# Ranking antibody variants against a fungal yippee-like protein

The target was a yippee-like protein from fungi, and the binder was an antibody Fv made of heavy and light variable domains.

Target sequence: MGFTYRAYLDEEAKRCKIYACSKCNSHLSTFDYLISKDFHGVHGKAYLFENVVNIVVSHESEVREMTTGKHLIRYISCSGCDEELGWKYIKAYERDQKYKEGKFILEKCGLEQIVSVARDRILK

Starting design: VH: QVQLQESGPGLVKPSQTLSLTCSFSGFSMSDKNAAVGWIRQPSGKGLEWLAHITGSGKINYNPSLKSRLTISKDTSKNQVSLKITSVTAADTAVYFCAHKSEESGAFAYWGQGTLVTVSS VL: DIQMTQSTSSLSASVGDRVTITCRASQSVYESLNWYQQKPGKAVKLLIYYADKLQSGVPSRFSGSGSGTDYTLTISSLQQEDFATYFCQQRLSKAPTFGQGTKLEIK

Computed backbone of the complex, before any changes:
Amino acid sequence: MGFTYRAYLDEEAKRCKIYACSKCNSHLSTFDYLISKDFHGVHGKAYLFENVVNIVVSHESEVREMTTGKHLIRYISCSGCDEELGWKYIKAYERDQKYKEGKFILEKCGLEQIVSVARDRILK
Amino acid sequence: QVQLQESGPGLVKPSQTLSLTCSFSGFSMSDKNAAVGWIRQPSGKGLEWLAHITGSGKINYNPSLKSRLTISKDTSKNQVSLKITSVTAADTAVYFCAHKSEESGAFAYWGQGTLVTVSS
Amino acid sequence: DIQMTQSTSSLSASVGDRVTITCRASQSVYESLNWYQQKPGKAVKLLIYYADKLQSGVPSRFSGSGSGTDYTLTISSLQQEDFATYFCQQRLSKAPTFGQGTKLEIK
Repeated sequence: MGFTYRAYLDEEAKRCKIYACSKCNSHLSTFDYLISKDFHGVHGKAYLFENVVNIVVSHESEVREMTTGKHLIRYISCSGCDEELGWKYIKAYERDQKYKEGKFILEKCGLEQIVSVARDRILK
Repeated sequence: QVQLQESGPGLVKPSQTLSLTCSFSGFSMSDKNAAVGWIRQPSGKGLEWLAHITGSGKINYNPSLKSRLTISKDTSKNQVSLKITSVTAADTAVYFCAHKSEESGAFAYWGQGTLVTVSS
Repeated sequence: DIQMTQSTSSLSASVGDRVTITCRASQSVYESLNWYQQKPGKAVKLLIYYADKLQSGVPSRFSGSGSGTDYTLTISSLQQEDFATYFCQQRLSKAPTFGQGTKLEIK
């Protein structure tokens, strides 16, 4: 079973949509960190997030040619189960794409939505 | 507050195996995102990357030296080790270990280095 | 293998000068380039990562720029403590490589 806590994603909200790893249910992000659903990944629809937790970021970078220009990225995987999840944008080479730098893509096919009642921070 | 310290034998005879240990604090190899690398510098010369290992156990070696290198970690002791087999005078250098920062993708924190001399 | 070349091995300047150190890659590295400072008797220090991003705790007089194969490190107003050797390093490939270094000497 995956990680059931996050590094502080939703300490203030009483109800929140949690995005979790579809394989192990590790909590990855929340609706409040969702920037856009209008992205595409390798396997279909993808979502852009301001912040993601419980992930491993690859130490290797890759340059990808996207319809919006070149981007330098690093792939990310679930720290609980090693499932491929998406990528972190490191550098965007078009001026209007710079807003992506430091942000995360999670592919929809690797996500499960969970409704959660917020609690005090819990570490297991 | 990341700190790293190298330890090594000081002097090694040709054809022997050089063993180095990096002891560190301020991070743990139980963090799958952590990474430690080894870099060396012969006297008066530039820097040469040797290897790195991540908390998840992923290893990369310098291709020109790969057959002679072994990197390993001991998570409970906060240590990373490097072995270089069949050493020659060309392996005489100051050896550094460094924390490879995931955020920067760079060797953000370095040890002070340890001199290893291969003397015939 | 991506070769990094620092064509100037040694450079002299006075306190207060603007100093530029250059680095050329054998192929495009897509701004995946770091700058390091090495002083005698001290640990190597990261200055700049991803070509132009300043590492925490590094004085703002240091800056990086460049794209493609050509990169520069600039010190806007040289200080006495900036006497050191400076290395560039590409991190695009799985096997990072360093330039051979540029020694900055203060007159």

Residues are numbered sequentially along each chain, without an antibody numbering scheme. Every structure and outcome here was predicted by a model, and none was measured in an experiment.

The starting design sat across several target strands and their adjoining loops. In CDR-H1, heavy K32 and N33 lay against the target strand from I55 to V57, while heavy A35 and K100 met target H59. Heavy K58, heavy N60 and light K94 gathered around target E60, and both heavy E102 and light Y50 hydrogen-bonded to target R74. In CDR-L1, light Y30 reached target V63 and Y93, and light E31 formed a salt bridge with target K91.

Each mutant was built on, and compared with, the best design so far, called the template. The starting design was the first template.

1. Heavy K32R replaced a lysine that lay against target V56, hydrogen-bonded to the backbone of target S79 and formed a salt bridge with target D82. The mutant ranked worse. The model could not place it reliably, so its contacts were unknown. Because the charge was retained, the site may have preferred lysine's compact tip to arginine's broad guanidinium group.

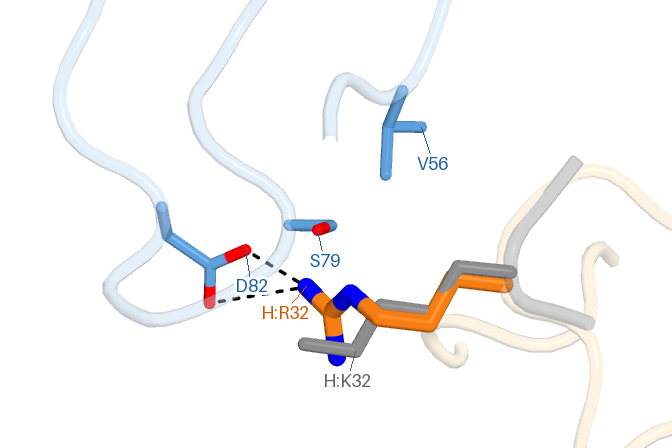
Heavy K32R is shown with target V56, S79 and D82, with the old side chain in gray, the new one in orange and target residues in blue. The close-ups each come from a single predicted structure, whose polar contacts are dashed; the text counts only contacts that most of the models share.

2. Heavy K32Y put an aromatic ring in place of the same lysine, beside target V56, S79 and D82. This was a large predicted loss, again without a trustworthy pose. Tyrosine is bulky and cannot form a salt bridge, so the two mutants together suggested a need for both positive charge and a slender shape.

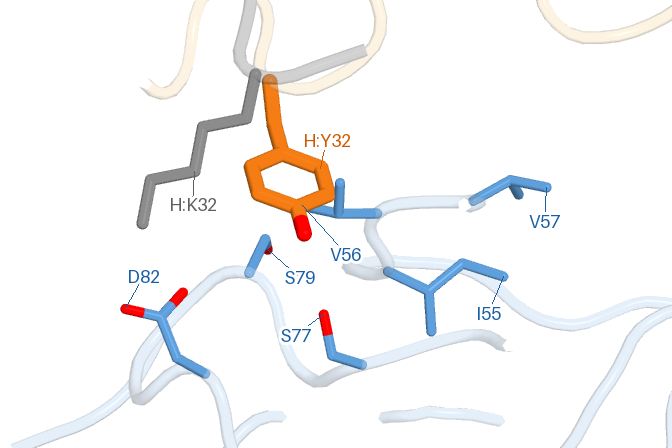
Heavy K32Y is laid onto the template's pose, with target I55, V56, V57, S77, S79 and D82.

3. Light S32A removed the hydroxyl from a CDR-L1 serine that only grazed target L72. The mutant came out about level, and the template was kept. Alanine made equally little contact with that leucine, although light Y30 gained a hydrogen bond to target K70. The serine hydroxyl apparently contributed little.

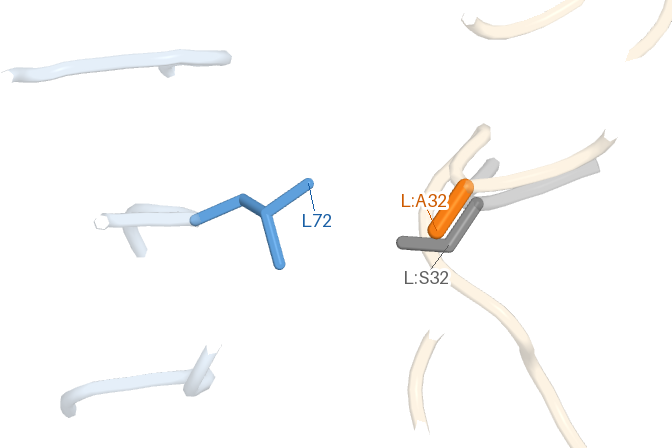
Light S32A is shown with target L72.

4. Heavy T54V exchanged a hydroxyl for a methyl group in CDR-H2, where threonine made marginal contact with target H59. It came out behind in the prediction. No dependable pose emerged, and so faint an original contact did not explain the loss.

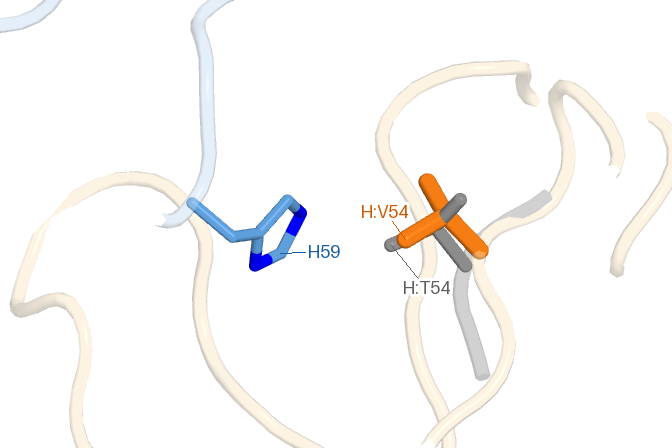
Heavy T54V is shown with target H59.

5. Heavy N33W replaced an asparagine that hydrogen-bonded to the backbone of target I55 and V57, rested on target V56 and bonded through its own backbone to target H59. By the model, the mutant was far less likely to bind. Its placement was uncertain, but a large indole probably could not reproduce the close pairing of a small amide with a strand's backbone.

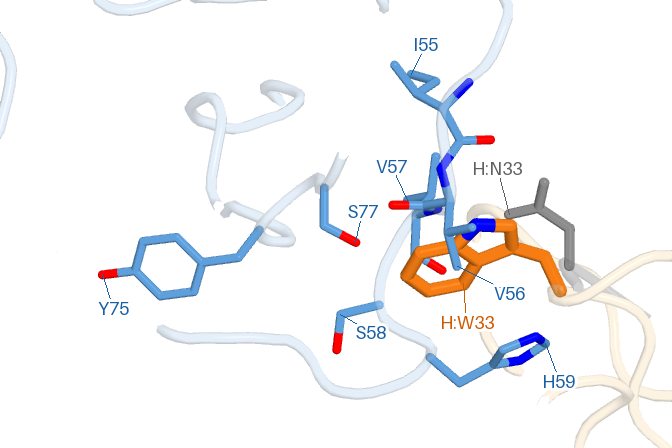
Heavy N33W is laid onto the template's pose, with target I55, V56, V57, S58, H59, Y75 and S77.

6. Heavy K100R changed a CDR-H3 lysine that leaned on target H59. The result was a predicted loss, with no pose firm enough to interpret. A larger charged group may have been hard to accommodate beside the histidine ring.

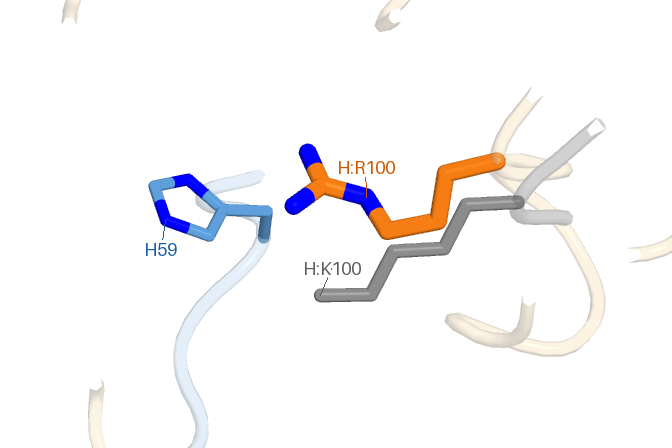
Heavy K100R is shown with target H59.

7. Heavy G105N added a side chain to a CDR-H3 position that had only brushed target R74. The mutant ranked far better and became the template. The asparagine hydrogen-bonded to the backbone of target H59 and lay against target R74. Heavy K100 also gained a hydrogen bond to target H59, and salt bridges joined heavy E102 to target R74 and light K94 to target E60. Heavy N33 and A35 lost contacts with target H59, and light R91 lost its bond to target S61. The amide likely filled unused space while anchoring CDR-H3 to the target's backbone.

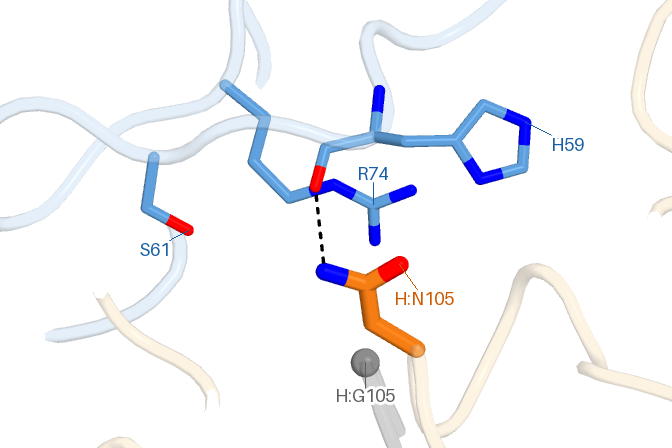
Heavy G105N is shown with target H59, S61 and R74.

8. Light Y50W enlarged a CDR-L2 residue that hydrogen-bonded to target R74 and rested on target I90. It came out far behind in the prediction. Tryptophan contacted target L72 and I90 but made no bond to the arginine, and light K94 lost its salt bridge. The larger ring may have fitted poorly despite its added hydrophobic contact, though the contacts did not clearly account for so large a loss.

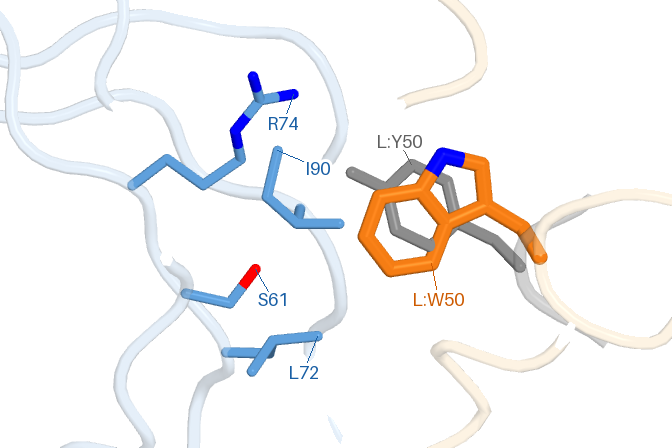
Light Y50W is shown with target S61, L72, R74 and I90.

9. Light Y30P replaced a tyrosine that lay against target V63 and Y93 and hydrogen-bonded to the latter through its own backbone. A large predicted loss followed. Proline kept only the contact with target V63. Light E31 traded its salt bridge with target K91 for contacts with target Y93, and heavy K32 lost its bridge to target D82. Proline lacks both an aromatic ring and a backbone NH, and it probably changed how CDR-L1 was seated.

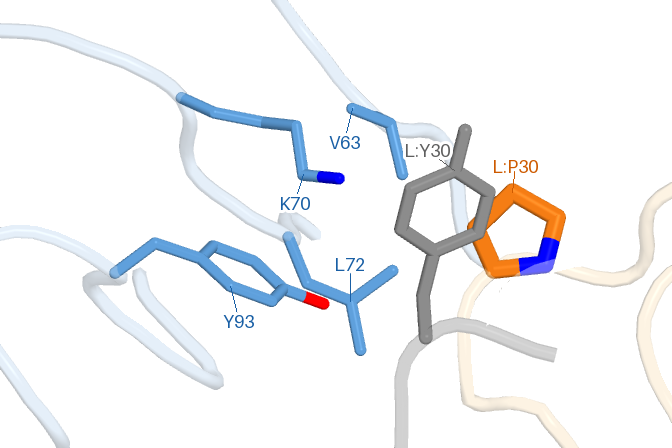
Light Y30P is shown with target V63, K70, L72 and Y93.

10. Heavy E102D shortened a CDR-H3 glutamate that touched target V57, formed salt bridges with target R74 and K88, and made a backbone hydrogen bond to that arginine. The mutant ranked worse. Aspartate kept both links to target R74 but no longer reached target V57 or K88. Light Y50 also lost its hydrogen bond, and light K94 its salt bridge. With the charge unchanged, glutamate's extra length seemed to be what mattered.

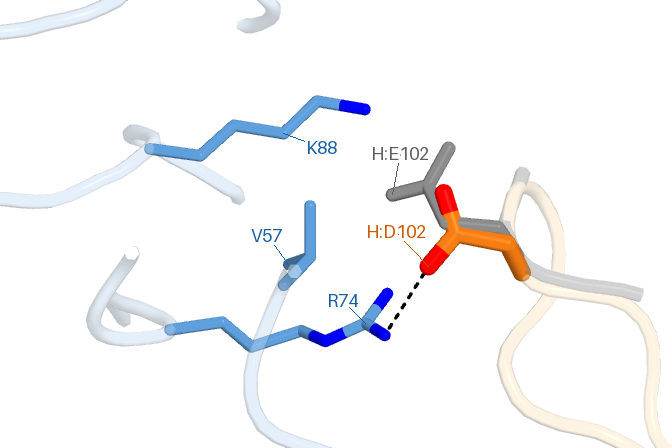
Heavy E102D is shown with target V57, R74 and K88.

11. Heavy N105L put a nonpolar residue of similar size in place of the asparagine that bonded to the backbone of target H59 and lay against target R74. The model judged it less likely to bind. Leucine touched both residues but made no hydrogen bond. Surrounding contacts shifted, with heavy K100 taking up a bond to that backbone and heavy E102 leaving target V57. Filling the space was apparently less useful without the amide.

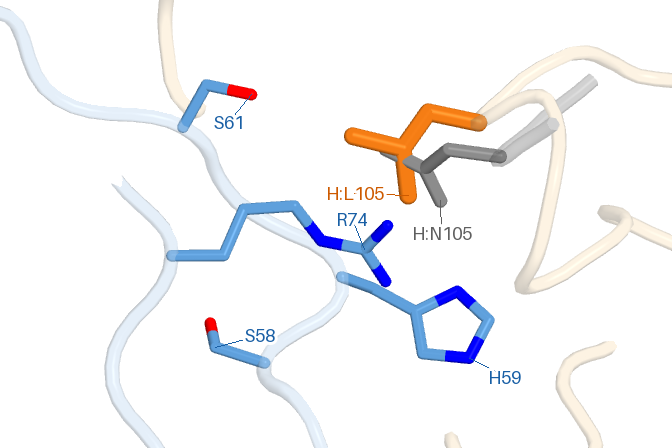
Heavy N105L is shown with target S58, H59, S61 and R74.

12. Light K94I replaced a CDR-L3 lysine that lay along target E60 and formed a salt bridge with it. The mutant came out behind in the prediction. Isoleucine still touched the glutamate but could not pair with its charge, which was the likely cost.

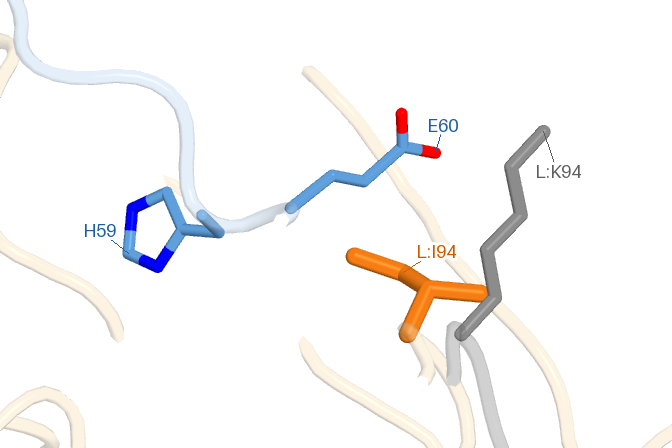
Light K94I is shown with target H59 and E60.

13. Light K94P swapped the same partner of target E60 for a rigid ring. It ranked worse. Proline likewise kept the contact without the salt bridge. Similar outcomes from two different shapes suggested that lysine's charge or flexibility suited this acidic neighbor.

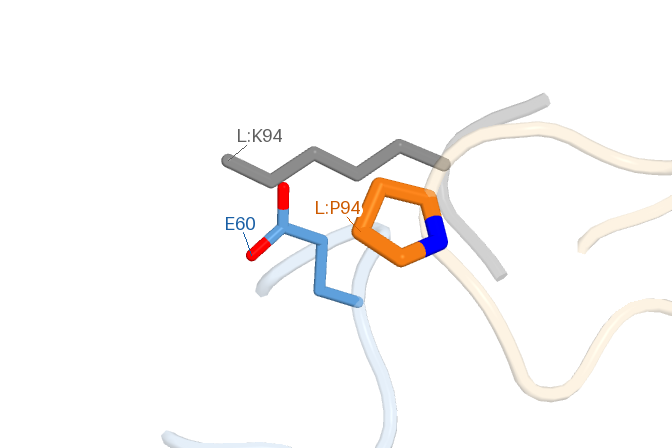
Light K94P is shown with target E60.

14. Heavy K100L removed the charge from the lysine that, in this template, both leaned on target H59 and hydrogen-bonded to it. This was a predicted gain, and the substitution joined heavy G105N in the template. Leucine rested against the histidine, as did heavy A35 again, and light Y30 bonded to target K70. Heavy T54 lost contact with the histidine, and the salt bridges to target K88 and E60 disappeared, so neither bridge seemed indispensable. Taken with the arginine mutant, this suggested that the histidine preferred a compact nonpolar neighbor to a long cationic one.

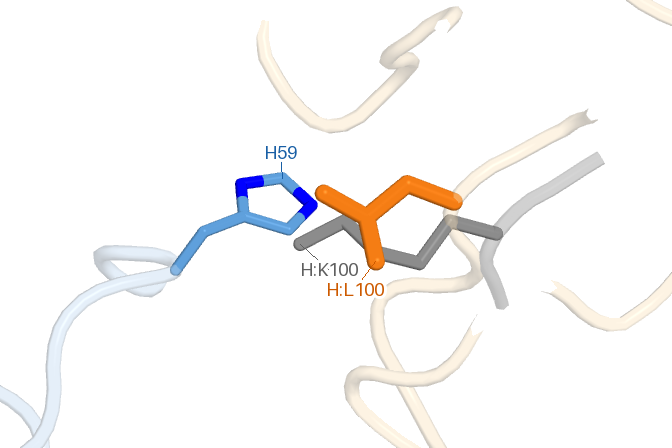
Heavy K100L is shown with target H59.

15. Light S32V placed a branched hydrocarbon where serine had scarcely reached target L72. The mutant came out ahead in the prediction and was kept. Valine packed against the leucine, and light K53 no longer sat near the like charge of target K91, although light Y50 lost its hydrogen bond to target R74. Since alanine had made little difference on an earlier template, the gain probably required a nonpolar side chain large enough to close the gap.

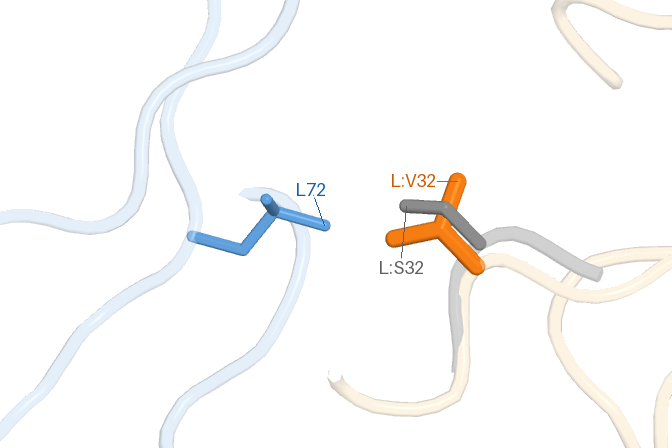
Light S32V is shown with target L72.

The best design of the series carried heavy G105N, heavy K100L and light S32V. It ranked far better than the start, and its interface was predicted with confidence.

Final design: VH: QVQLQESGPGLVKPSQTLSLTCSFSGFSMSDKNAAVGWIRQPSGKGLEWLAHITGSGKINYNPSLKSRLTISKDTSKNQVSLKITSVTAADTAVYFCAHLSEESNAFAYWGQGTLVTVSS VL: DIQMTQSTSSLSASVGDRVTITCRASQSVYEVLNWYQQKPGKAVKLLIYYADKLQSGVPSRFSGSGSGTDYTLTISSLQQEDFATYFCQQRLSKAPTFGQGTKLEIK

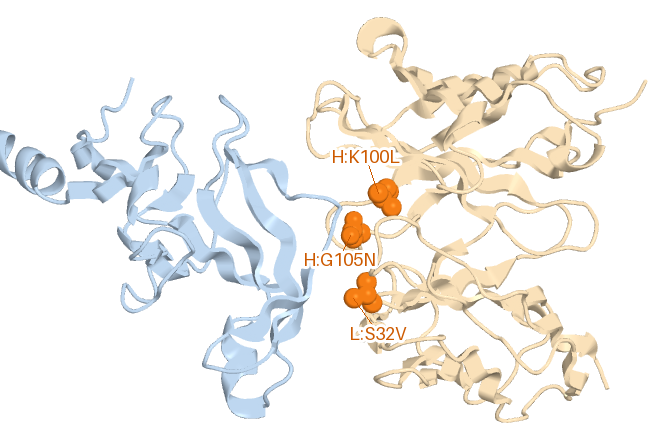
The final complex is shown with the target in pale blue, the binder in pale orange and the side chains that differ from the start as orange spheres.

On the heavy chain, the predictions favored closely fitted polar groups wherever the target offered its backbone: lysine at 32 beside target S79 and D82, asparagine at 33 along target I55 to V57, and asparagine at 105 beside target H59 and R74. They preferred leucine at heavy 100 against target H59, threonine over valine at heavy 54, and a glutamate at heavy 102 long enough to reach target V57.

On the light chain, they favored tyrosine at 30 against target V63 and Y93, valine at 32 against target L72, tyrosine at 50 against target I90, and lysine at 94 beside target E60. The last two made only packing contacts in the final model, so their value may not have rested on polar bonds alone.

The predictions disfavored bulky aromatics at heavy 32 and 33, a larger ring at light 50, and proline at light 30 or 94. Even conservative exchanges, such as lysine to arginine or glutamate to aspartate, ranked worse, suggesting that this target required the appropriate length and shape as well as charge.